Designing an antibody Fv against a bacterial DUF1543 domain-containing protein

This site on a bacterial DUF1543 domain-containing protein asks a binder to handle opposite charges at once. A helical surface rich in acidic residues lies beside a loop in which lysines flank small nonpolar residues. Covering either region displaces water from charged groups and exposed backbone, which then need new partners.

Target sequence: MHSLKKENQSGGVNKLKLFLVHTGYYDKKNSDGFYEQHTNIFVIAKSVYEAREKVKQNEEYIDKKMHIDGIKEIINVEGYDLELKKVAKPQEIITYSHHQIRFLKPQ

Starting Fv, heavy chain (HC) and light chain (LC): VH: EVQLVESGAEVKKPGSSVKVSCKASGGTFSFLSISWVRQAPGQGLEWMGRIRVSTGSTRYAQKFQGRVTITADESTSTAYMELSSLRSEDTAVYYCARVILQIVIQLFDYWGQGTTVTVSS VL: QSALTQPASVSGSLGQSVTISCTGTSSDVPLFDYVSWYQQHPGKAPNLMIYDDLRLSGVSNRFSGSKSGNTASLTISGLQAEDEADYYCSSPISGGKSVFGGGTKLTVL

Predicted complex (target, then binder):
Amino acid sequence: MHSLKKENQSGGVNKLKLFLVHTGYYDKKNSDGFYEQHTNIFVIAKSVYEAREKVKQNEEYIDKKMHIDGIKEIINVEGYDLELKKVAKPQEIITYSHHQIRFLKPQ
Amino acid sequence: EVQLVESGAEVKKPGSSVKVSCKASGGTFSFLSISWVRQAPGQGLEWMGRIRVSTGSTRYAQKFQGRVTITADESTSTAYMELSSLRSEDTAVYYCARVILQIVIQLFDYWGQGTTVTVSS
Amino acid sequence: QSALTQPASVSGSLGQSVTISCTGTSSDVPLFDYVSWYQQHPGKAPNLMIYDDLRLSGVSNRFSGSKSGNTASLTISGLQAEDEADYYCSSPISGGKSVFGGGTKLTVL
């Protein structure tokens, strides 16, 4: 187990970062709660410490009594560096269920 | 965009219950989270609670826990707030509002017109 | 009363600036970065103006939001008669809940 250091970003700018927080929980509706279920929660934070604390405020995290299995900072995807832009009116995250994606039609 | 239309004014006696409706249009109802906020005459805004329609998950302010029930009906695209054991101090305008709910963010960006509930004997 | 404290009233003359404060308790600190501001004219529903330090579309640049410690501030510059309204701050709080400040009546002199 590695202890997280709270401070570390040097310089004058606290850059926002994208984190993927891997969580686990037990759900009676799935396997009568015998098997641990997992999900991923994306958060924006200045540090992994802040990301950990922010995800604990997530509604699903609270409702399902989740725990954190790990955190990944996402810096680059397929050779693209990420640029984060803060917006005044966040758009809803759109989720396509397994059922919805199975019946997608070509546009 | 999203529009919220509430039910009409109500006059209620102490000890009874009121159920206010909030019909949504202009979006996909199952993607919405709906909050209820009241305002007594000459007073400030008071958050009562909310529902996430897709999951049915609810949150209630401690002051109203046990007296308020918030529900949603996807077939009619309507959210409901029921307040029981009414007292004269429950006289207020009751607003529904769409809440943008992302992790910790809670922004009330579309509001109903408000429903006046008067509790008198 | 509320976990967010606002002055009951503020006033300013046409063309001047006013600042409305919104102060939270230390228990609200982890969530205070997400304060939002609402304007309410008499008889009307509240209207979302600002999230944190960002203006919503269509909101005049005379309105600005800022934060220092446990205090968020709404500043209105170049006061106009139509700015006379009630102003509320709101913040998420623990447990996935929310709270409004007590409100501030702005009078334009």

Every structure and binding outcome here is computed, not measured. Numbering runs sequentially along each chain, rather than following an antibody scheme. Binder residues carry HC or LC, and unprefixed residues belong to the target. Each candidate is built on the best design so far and compared with it, and replacements carry forward only where stated.

1. HC S57T + HC Q102T weakens predicted binding. In the starting design, HC S57 in CDR-H2 rests against E59 and hydrogen-bonds to D63, while HC Q102 in CDR-H3 bonds to the Q91 backbone. Branched threonine may fit poorly at either position, but the candidate has no reliable modelled placement to inspect.

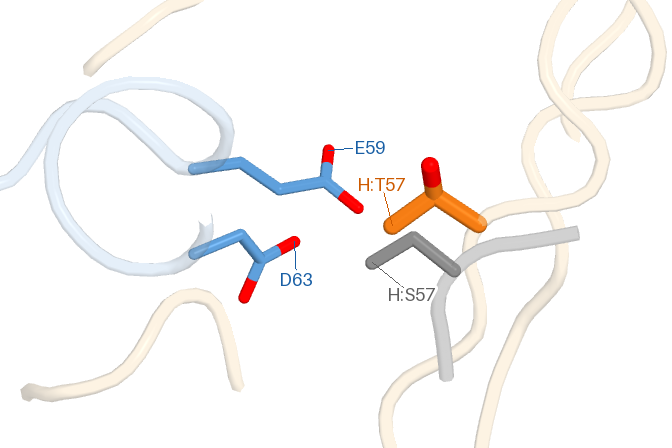
HC S57T beside E59 and D63, with the old side chain gray, the new one orange and target residues blue. In every panel, a dashed line is a polar contact in that particular model; the discussion ignores those that don't recur across predictions.

2. With HC S57D + HC L101M, predicted affinity falls. Aspartate would put negative charge beside E59 and D63, making repulsion plausible, whereas HC L101 only grazes E59 and E92 to begin with. The new complex is too uncertain to confirm this reading.

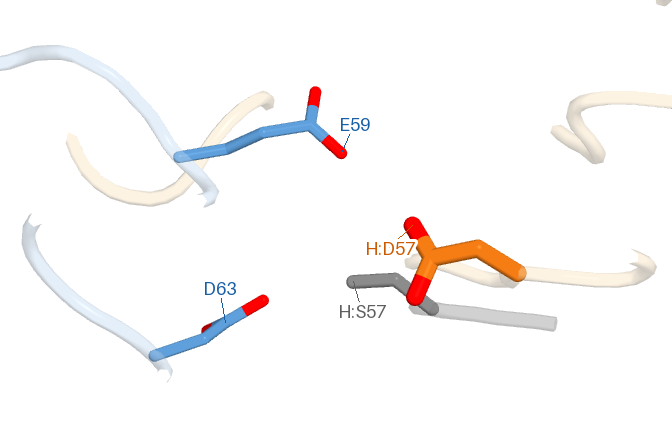
HC S57D with target residues E59 and D63.

3. LC L31F + LC S94R raises predicted affinity, and both replacements carry forward. In CDR-L1, leucine leans on Q57, while phenylalanine lies against E50, E53 and K54, probably covering their hydrocarbon stems. HC I105 also gains contact with P90. LC position 94 stays at the fringe of Q57, so the ring is the likelier contributor, though it is not tested alone.

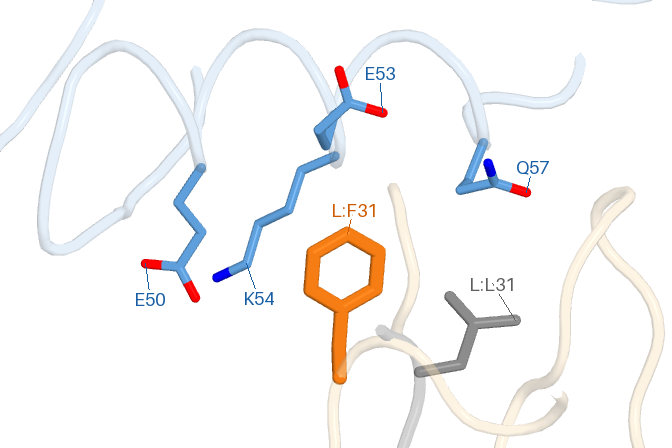
LC L31F among E50, E53, K54 and Q57.

4. The modelled interaction gets weaker with HC R50K + LC D52Y. Lysine preserves the salt bridge to E59, but the tyrosine in CDR-L2 touches K86 without pairing with its charge. That lost bridge is a plausible cost, alongside lost packing of HC S57 on E59 and LC F31 on E53.

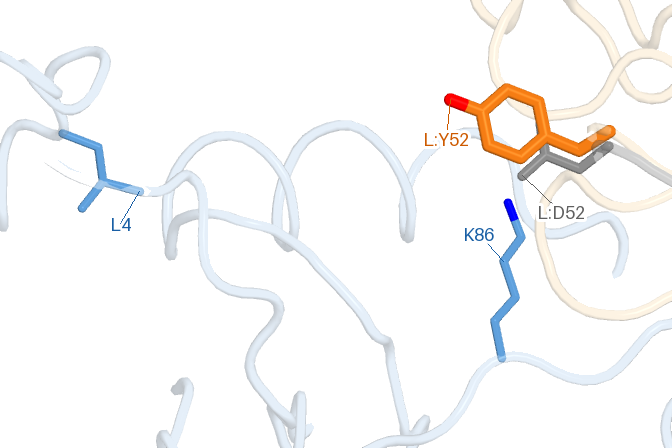
LC D52Y with target residues L4 and K86.

5. HC F31R + LC L56Q strengthens predicted binding and becomes the best design so far. In CDR-H1, a phenylalanine contact with I94 gives way to an arginine salt bridge with E92. In CDR-L2, glutamine trades leucine's contact with K89 for a hydrogen bond to the A88 backbone. The LC D33 backbone also bonds to K86. Either new polar side chain could be helping.

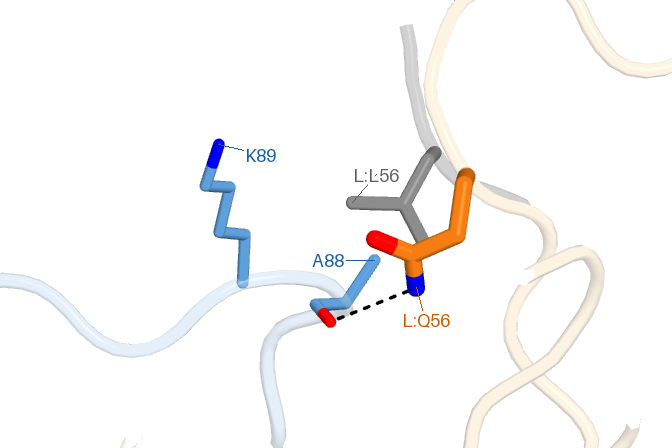
LC L56Q beside A88 and K89.

6. Predicted affinity drops with LC L54V + LC R94K. Leucine spans K86, V87 and A88, whereas the shorter valine misses V87, and neighbouring contacts with K86 rearrange. Lysine, like arginine, hardly reaches Q57. Thinner coverage of the loop may contribute, but the contacts do not settle the cause.

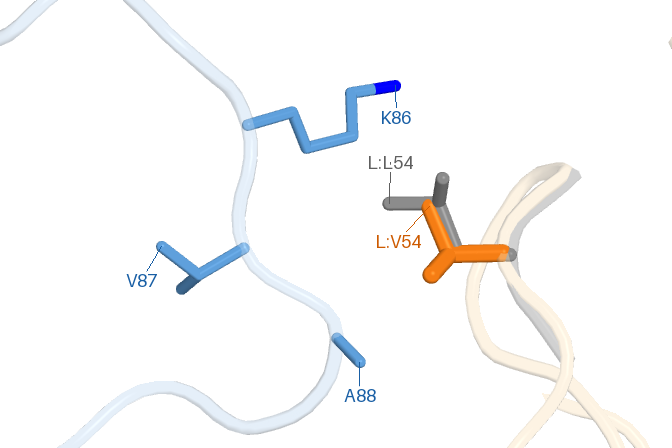
LC L54V against K86, V87 and A88.

7. HC R59N + LC Y51M leaves predicted binding about the same. Asparagine gives up arginine's salt bridge to D63 and its bond to the E59 backbone, while methionine, at a framework position, maintains tyrosine's packing on K86 and A88. HC R59 thus looks dispensable here, although new packing by HC L101 and LC Q56 may compensate.

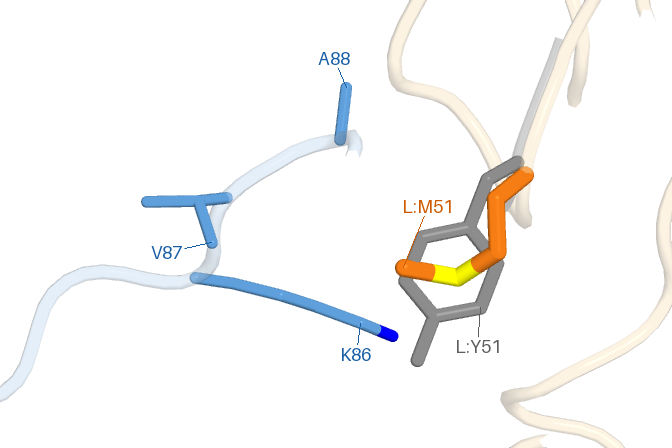
LC Y51M near K86, V87 and A88.

8. With LC Y51W + LC G96S, the modelled interaction gets stronger, and both are kept. Tryptophan still covers K86 and A88 and adds hydrogen bonding to the backbone of V87 and A88, as its broad ring also carries an NH donor. In CDR-L3, serine reaches E59 where glycine only skirts Q57 and I62. HC S57 gains a bond to E59 too, so the benefit could come from either region.

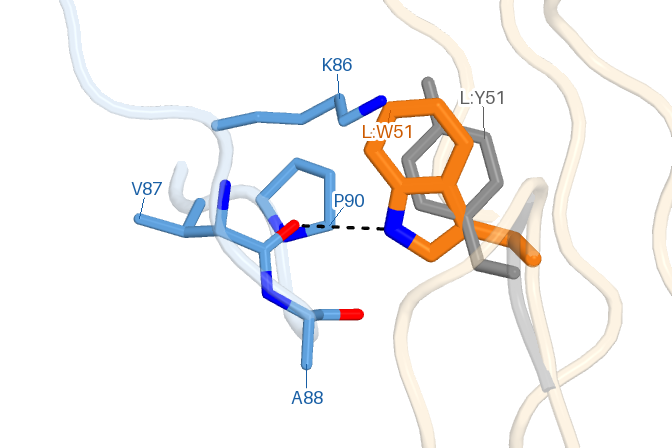
LC Y51W with K86, V87, A88 and P90.

9. Predicted affinity holds roughly steady with HC R31N + LC S96A. Asparagine largely withdraws from E92, which arginine by now touches without a salt bridge. Alanine rests on E59 as serine does. Neither the arginine's charge nor the serine's hydroxyl appears essential.

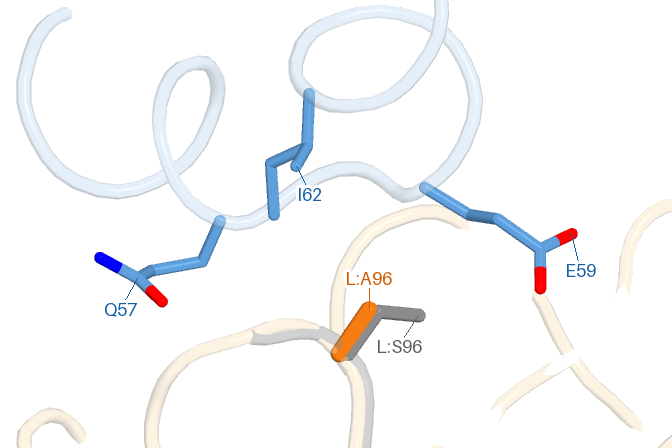
LC S96A near Q57, E59 and I62.

10. HC R59Y + HC L107K makes predicted binding much weaker. Tyrosine keeps the bond to the E59 backbone, lies against E59 and I62, and swaps the D63 salt bridge for a hydrogen bond. In CDR-H3, lysine abandons leucine's contact with P90 and bonds to the A88 backbone. Since candidate 7 tolerates losing HC R59, suspicion falls on exchanging a nonpolar contact for positive charge beside a lysine-bearing loop.

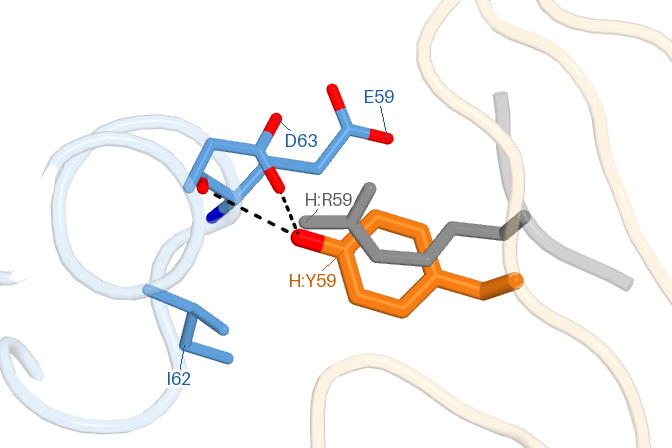
HC R59Y beside E59, I62 and D63.

11. LC F31Y + LC L54V has little effect on predicted affinity. The aromatic ring moves from E50, E53 and K54 to Q57, and valine again misses V87. The shorter side chain is therefore not always costly, and losing V87 cannot by itself explain candidate 6.

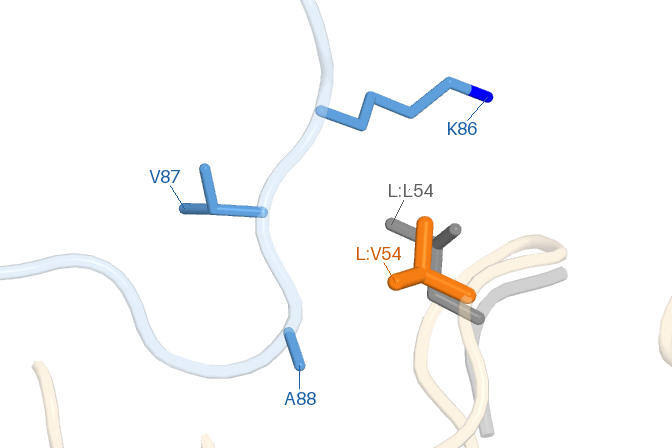
LC L54V with target residues K86, V87 and A88.

12. Predicted binding is weaker with HC L107V + HC Y110T. Valine scarcely reaches P90, and threonine loses tyrosine's hydrogen bond to K89. LC W51 picks up contact with P90 but loses its bond to V87. Together with candidate 10, this suggests that the proline ring suits a nonpolar partner with leucine's reach.

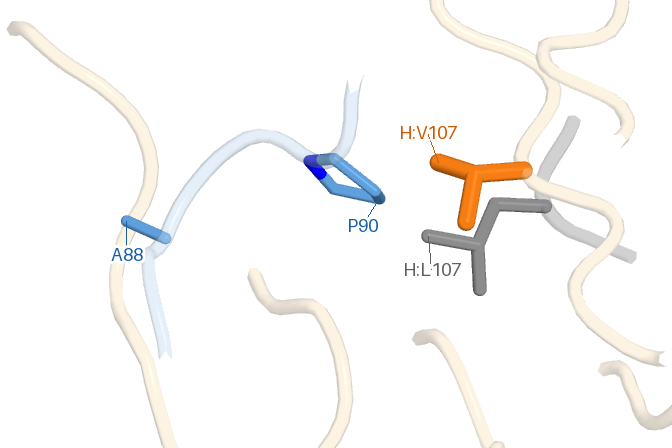
HC L107V near A88 and P90.

13. LC P30L + LC R94Y leaves the modelled interaction essentially unchanged. Leucine meets Q57 where proline has no lasting contact, and tyrosine remains as peripheral as arginine. Extra hydrocarbon against this polar residue seems to offer little.

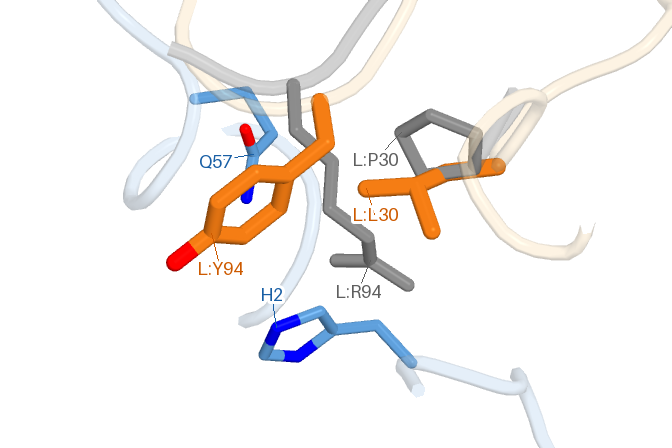
LC P30L + LC R94Y with target residues H2 and Q57.

14. With LC L54E + LC S96Q, predicted affinity falls sharply. Glutamate touches K86, V87 and A88 as leucine does but forms no salt bridge, so it may shed water without compensation. Glutamine stays on E59 and adds a bond to the Q57 backbone, while HC S57 loses its E59 packing and D63 bond. Unpaired charge, crowding or both could be responsible.

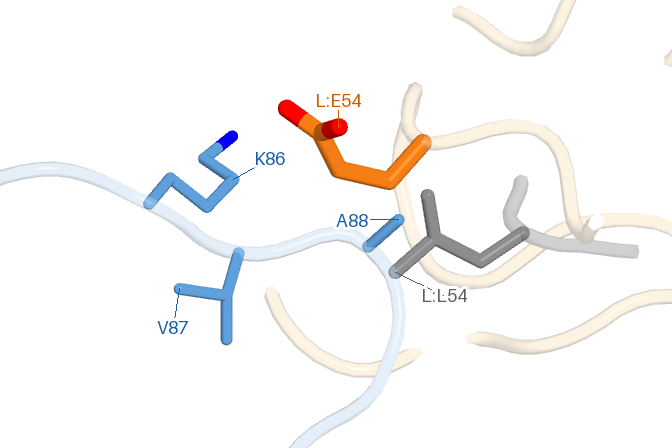
LC L54E against K86, V87 and A88.

15. HC I105L + LC Y34E gives about the same predicted binding. Leucine, like isoleucine, only brushes P90. Glutamate replaces tyrosine's packing and hydrogen bond at K54 with a salt bridge. Any benefit may be offset by contacts lost elsewhere, at Q91, P90 and K86.

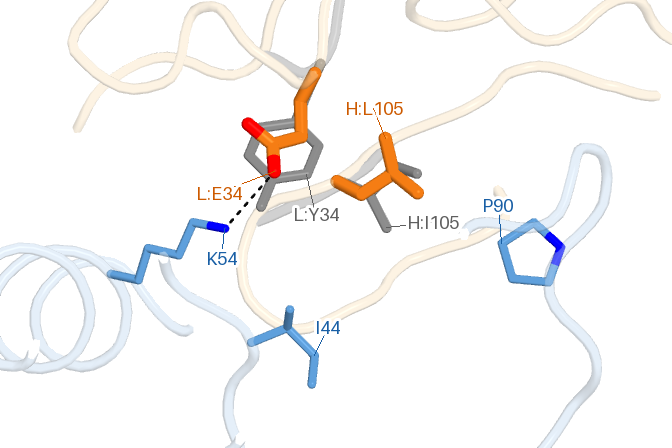
HC I105L + LC Y34E with I44, K54 and P90.

16. Predicted affinity hardly moves with HC R59K + HC Y110F. Lysine retains the D63 salt bridge but not the bond to the E59 backbone, and phenylalanine lacks the hydroxyl that bonds to K89. That bond seems expendable, which points further toward HC L107V in candidate 12, although losing the ring could also matter there.

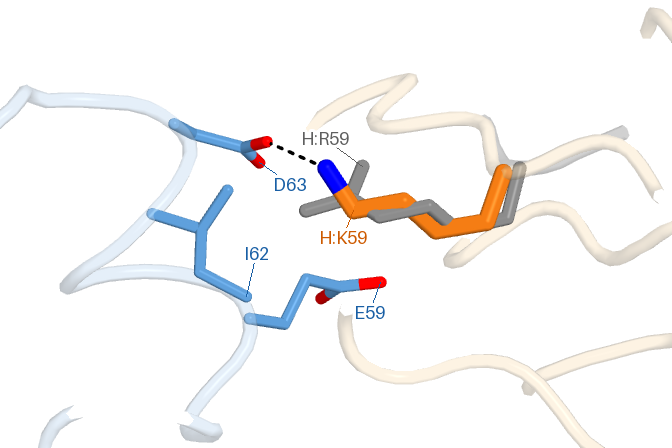
HC R59K beside E59, I62 and D63.

17. LC F31Y + LC S96G weakens the modelled interaction. Tyrosine again leaves E50, E53 and K54 for Q57, now with a hydrogen bond. Glycine loses contact with E59, and the HC S57 bond to E59 disappears. Because candidate 11 tolerates the tyrosine, glycine is the likelier cause, perhaps through lost packing or a more flexible loop.

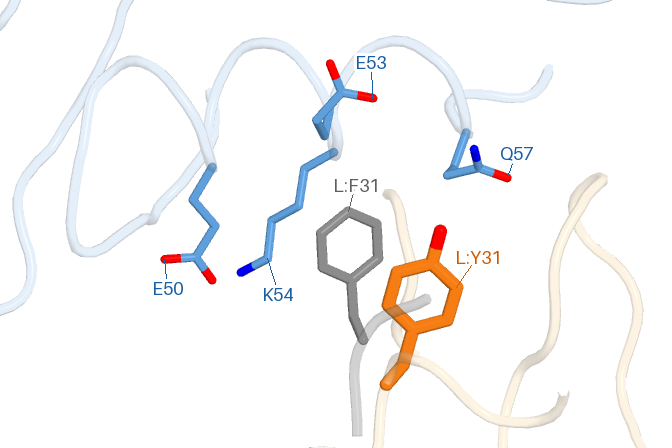
LC F31Y among E50, E53, K54 and Q57.

18. HC R50T + LC D33H lowers predicted affinity. Short, neutral threonine loses the salt bridge to E59. Histidine removes a negative charge near E50 but makes only glancing contact with Q57. Any relief from repulsion appears outweighed by the missing bridge and by packing lost at E59, V43 and E53.

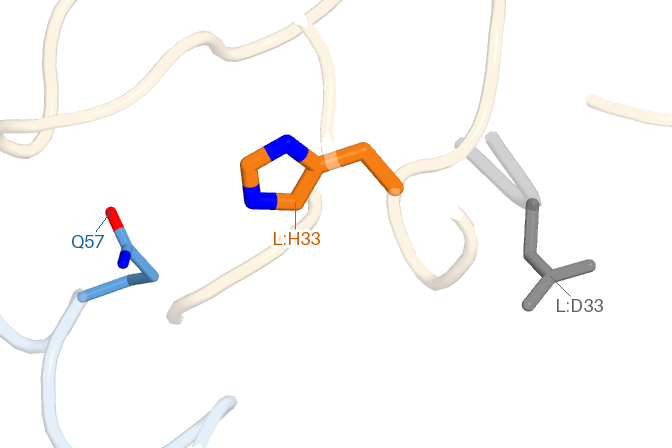
LC D33H near Q57, with the old binder superimposed on the new pose.

The best design overall is candidate 8, with far stronger predicted binding than the start. It carries HC F31R + LC L31F + LC Y51W + LC L56Q + LC S94R + LC G96S.

Its sequence: VH: EVQLVESGAEVKKPGSSVKVSCKASGGTFSRLSISWVRQAPGQGLEWMGRIRVSTGSTRYAQKFQGRVTITADESTSTAYMELSSLRSEDTAVYYCARVILQIVIQLFDYWGQGTTVTVSS VL: QSALTQPASVSGSLGQSVTISCTGTSSDVPFFDYVSWYQQHPGKAPNLMIWDDLRQSGVSNRFSGSKSGNTASLTISGLQAEDEADYYCSSPIRGSKSVFGGGTKLTVL

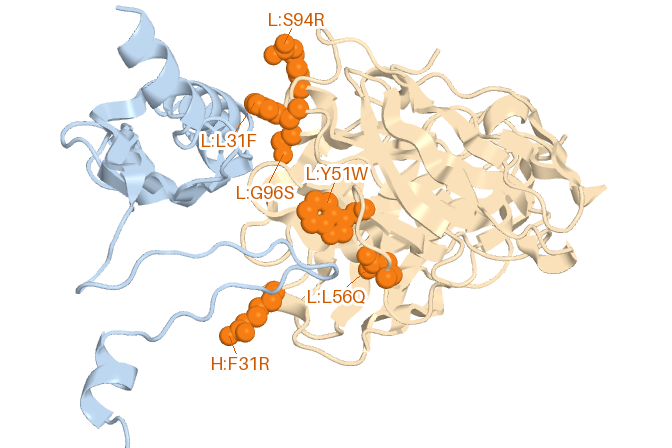
The whole final complex, with the target pale blue, the binder pale orange and side chains that differ from the start as orange spheres.

On the acidic patch at E59 and D63, the predictions favor positive partners with small neighbours: HC R50 and HC R52 paired with E59, serine at HC 57, and serine or alanine at LC 96. Nearby, they favor an aromatic ring at LC 31, while HC I103 and HC V104, never varied, supply nonpolar contact with V43, N58 and K54.

Along the loop from K86 to P90, they favor packing combined with backbone hydrogen bonds: leucine at HC 107, tryptophan at LC 51, a nonpolar residue at LC 54 and glutamine at LC 56. LC D52, LC D53 and HC D109 pair with the loop's lysines. HC 31, HC 59 and the hydroxyl of HC Y110 appear more forgiving.

Because the replacements come in pairs, each preference remains an inference. The predictions argue against acid at HC 57 or LC 54, a charged or shortened residue at HC 107, glycine at LC 96, and giving up the salt bridges made by HC R50 and LC D52.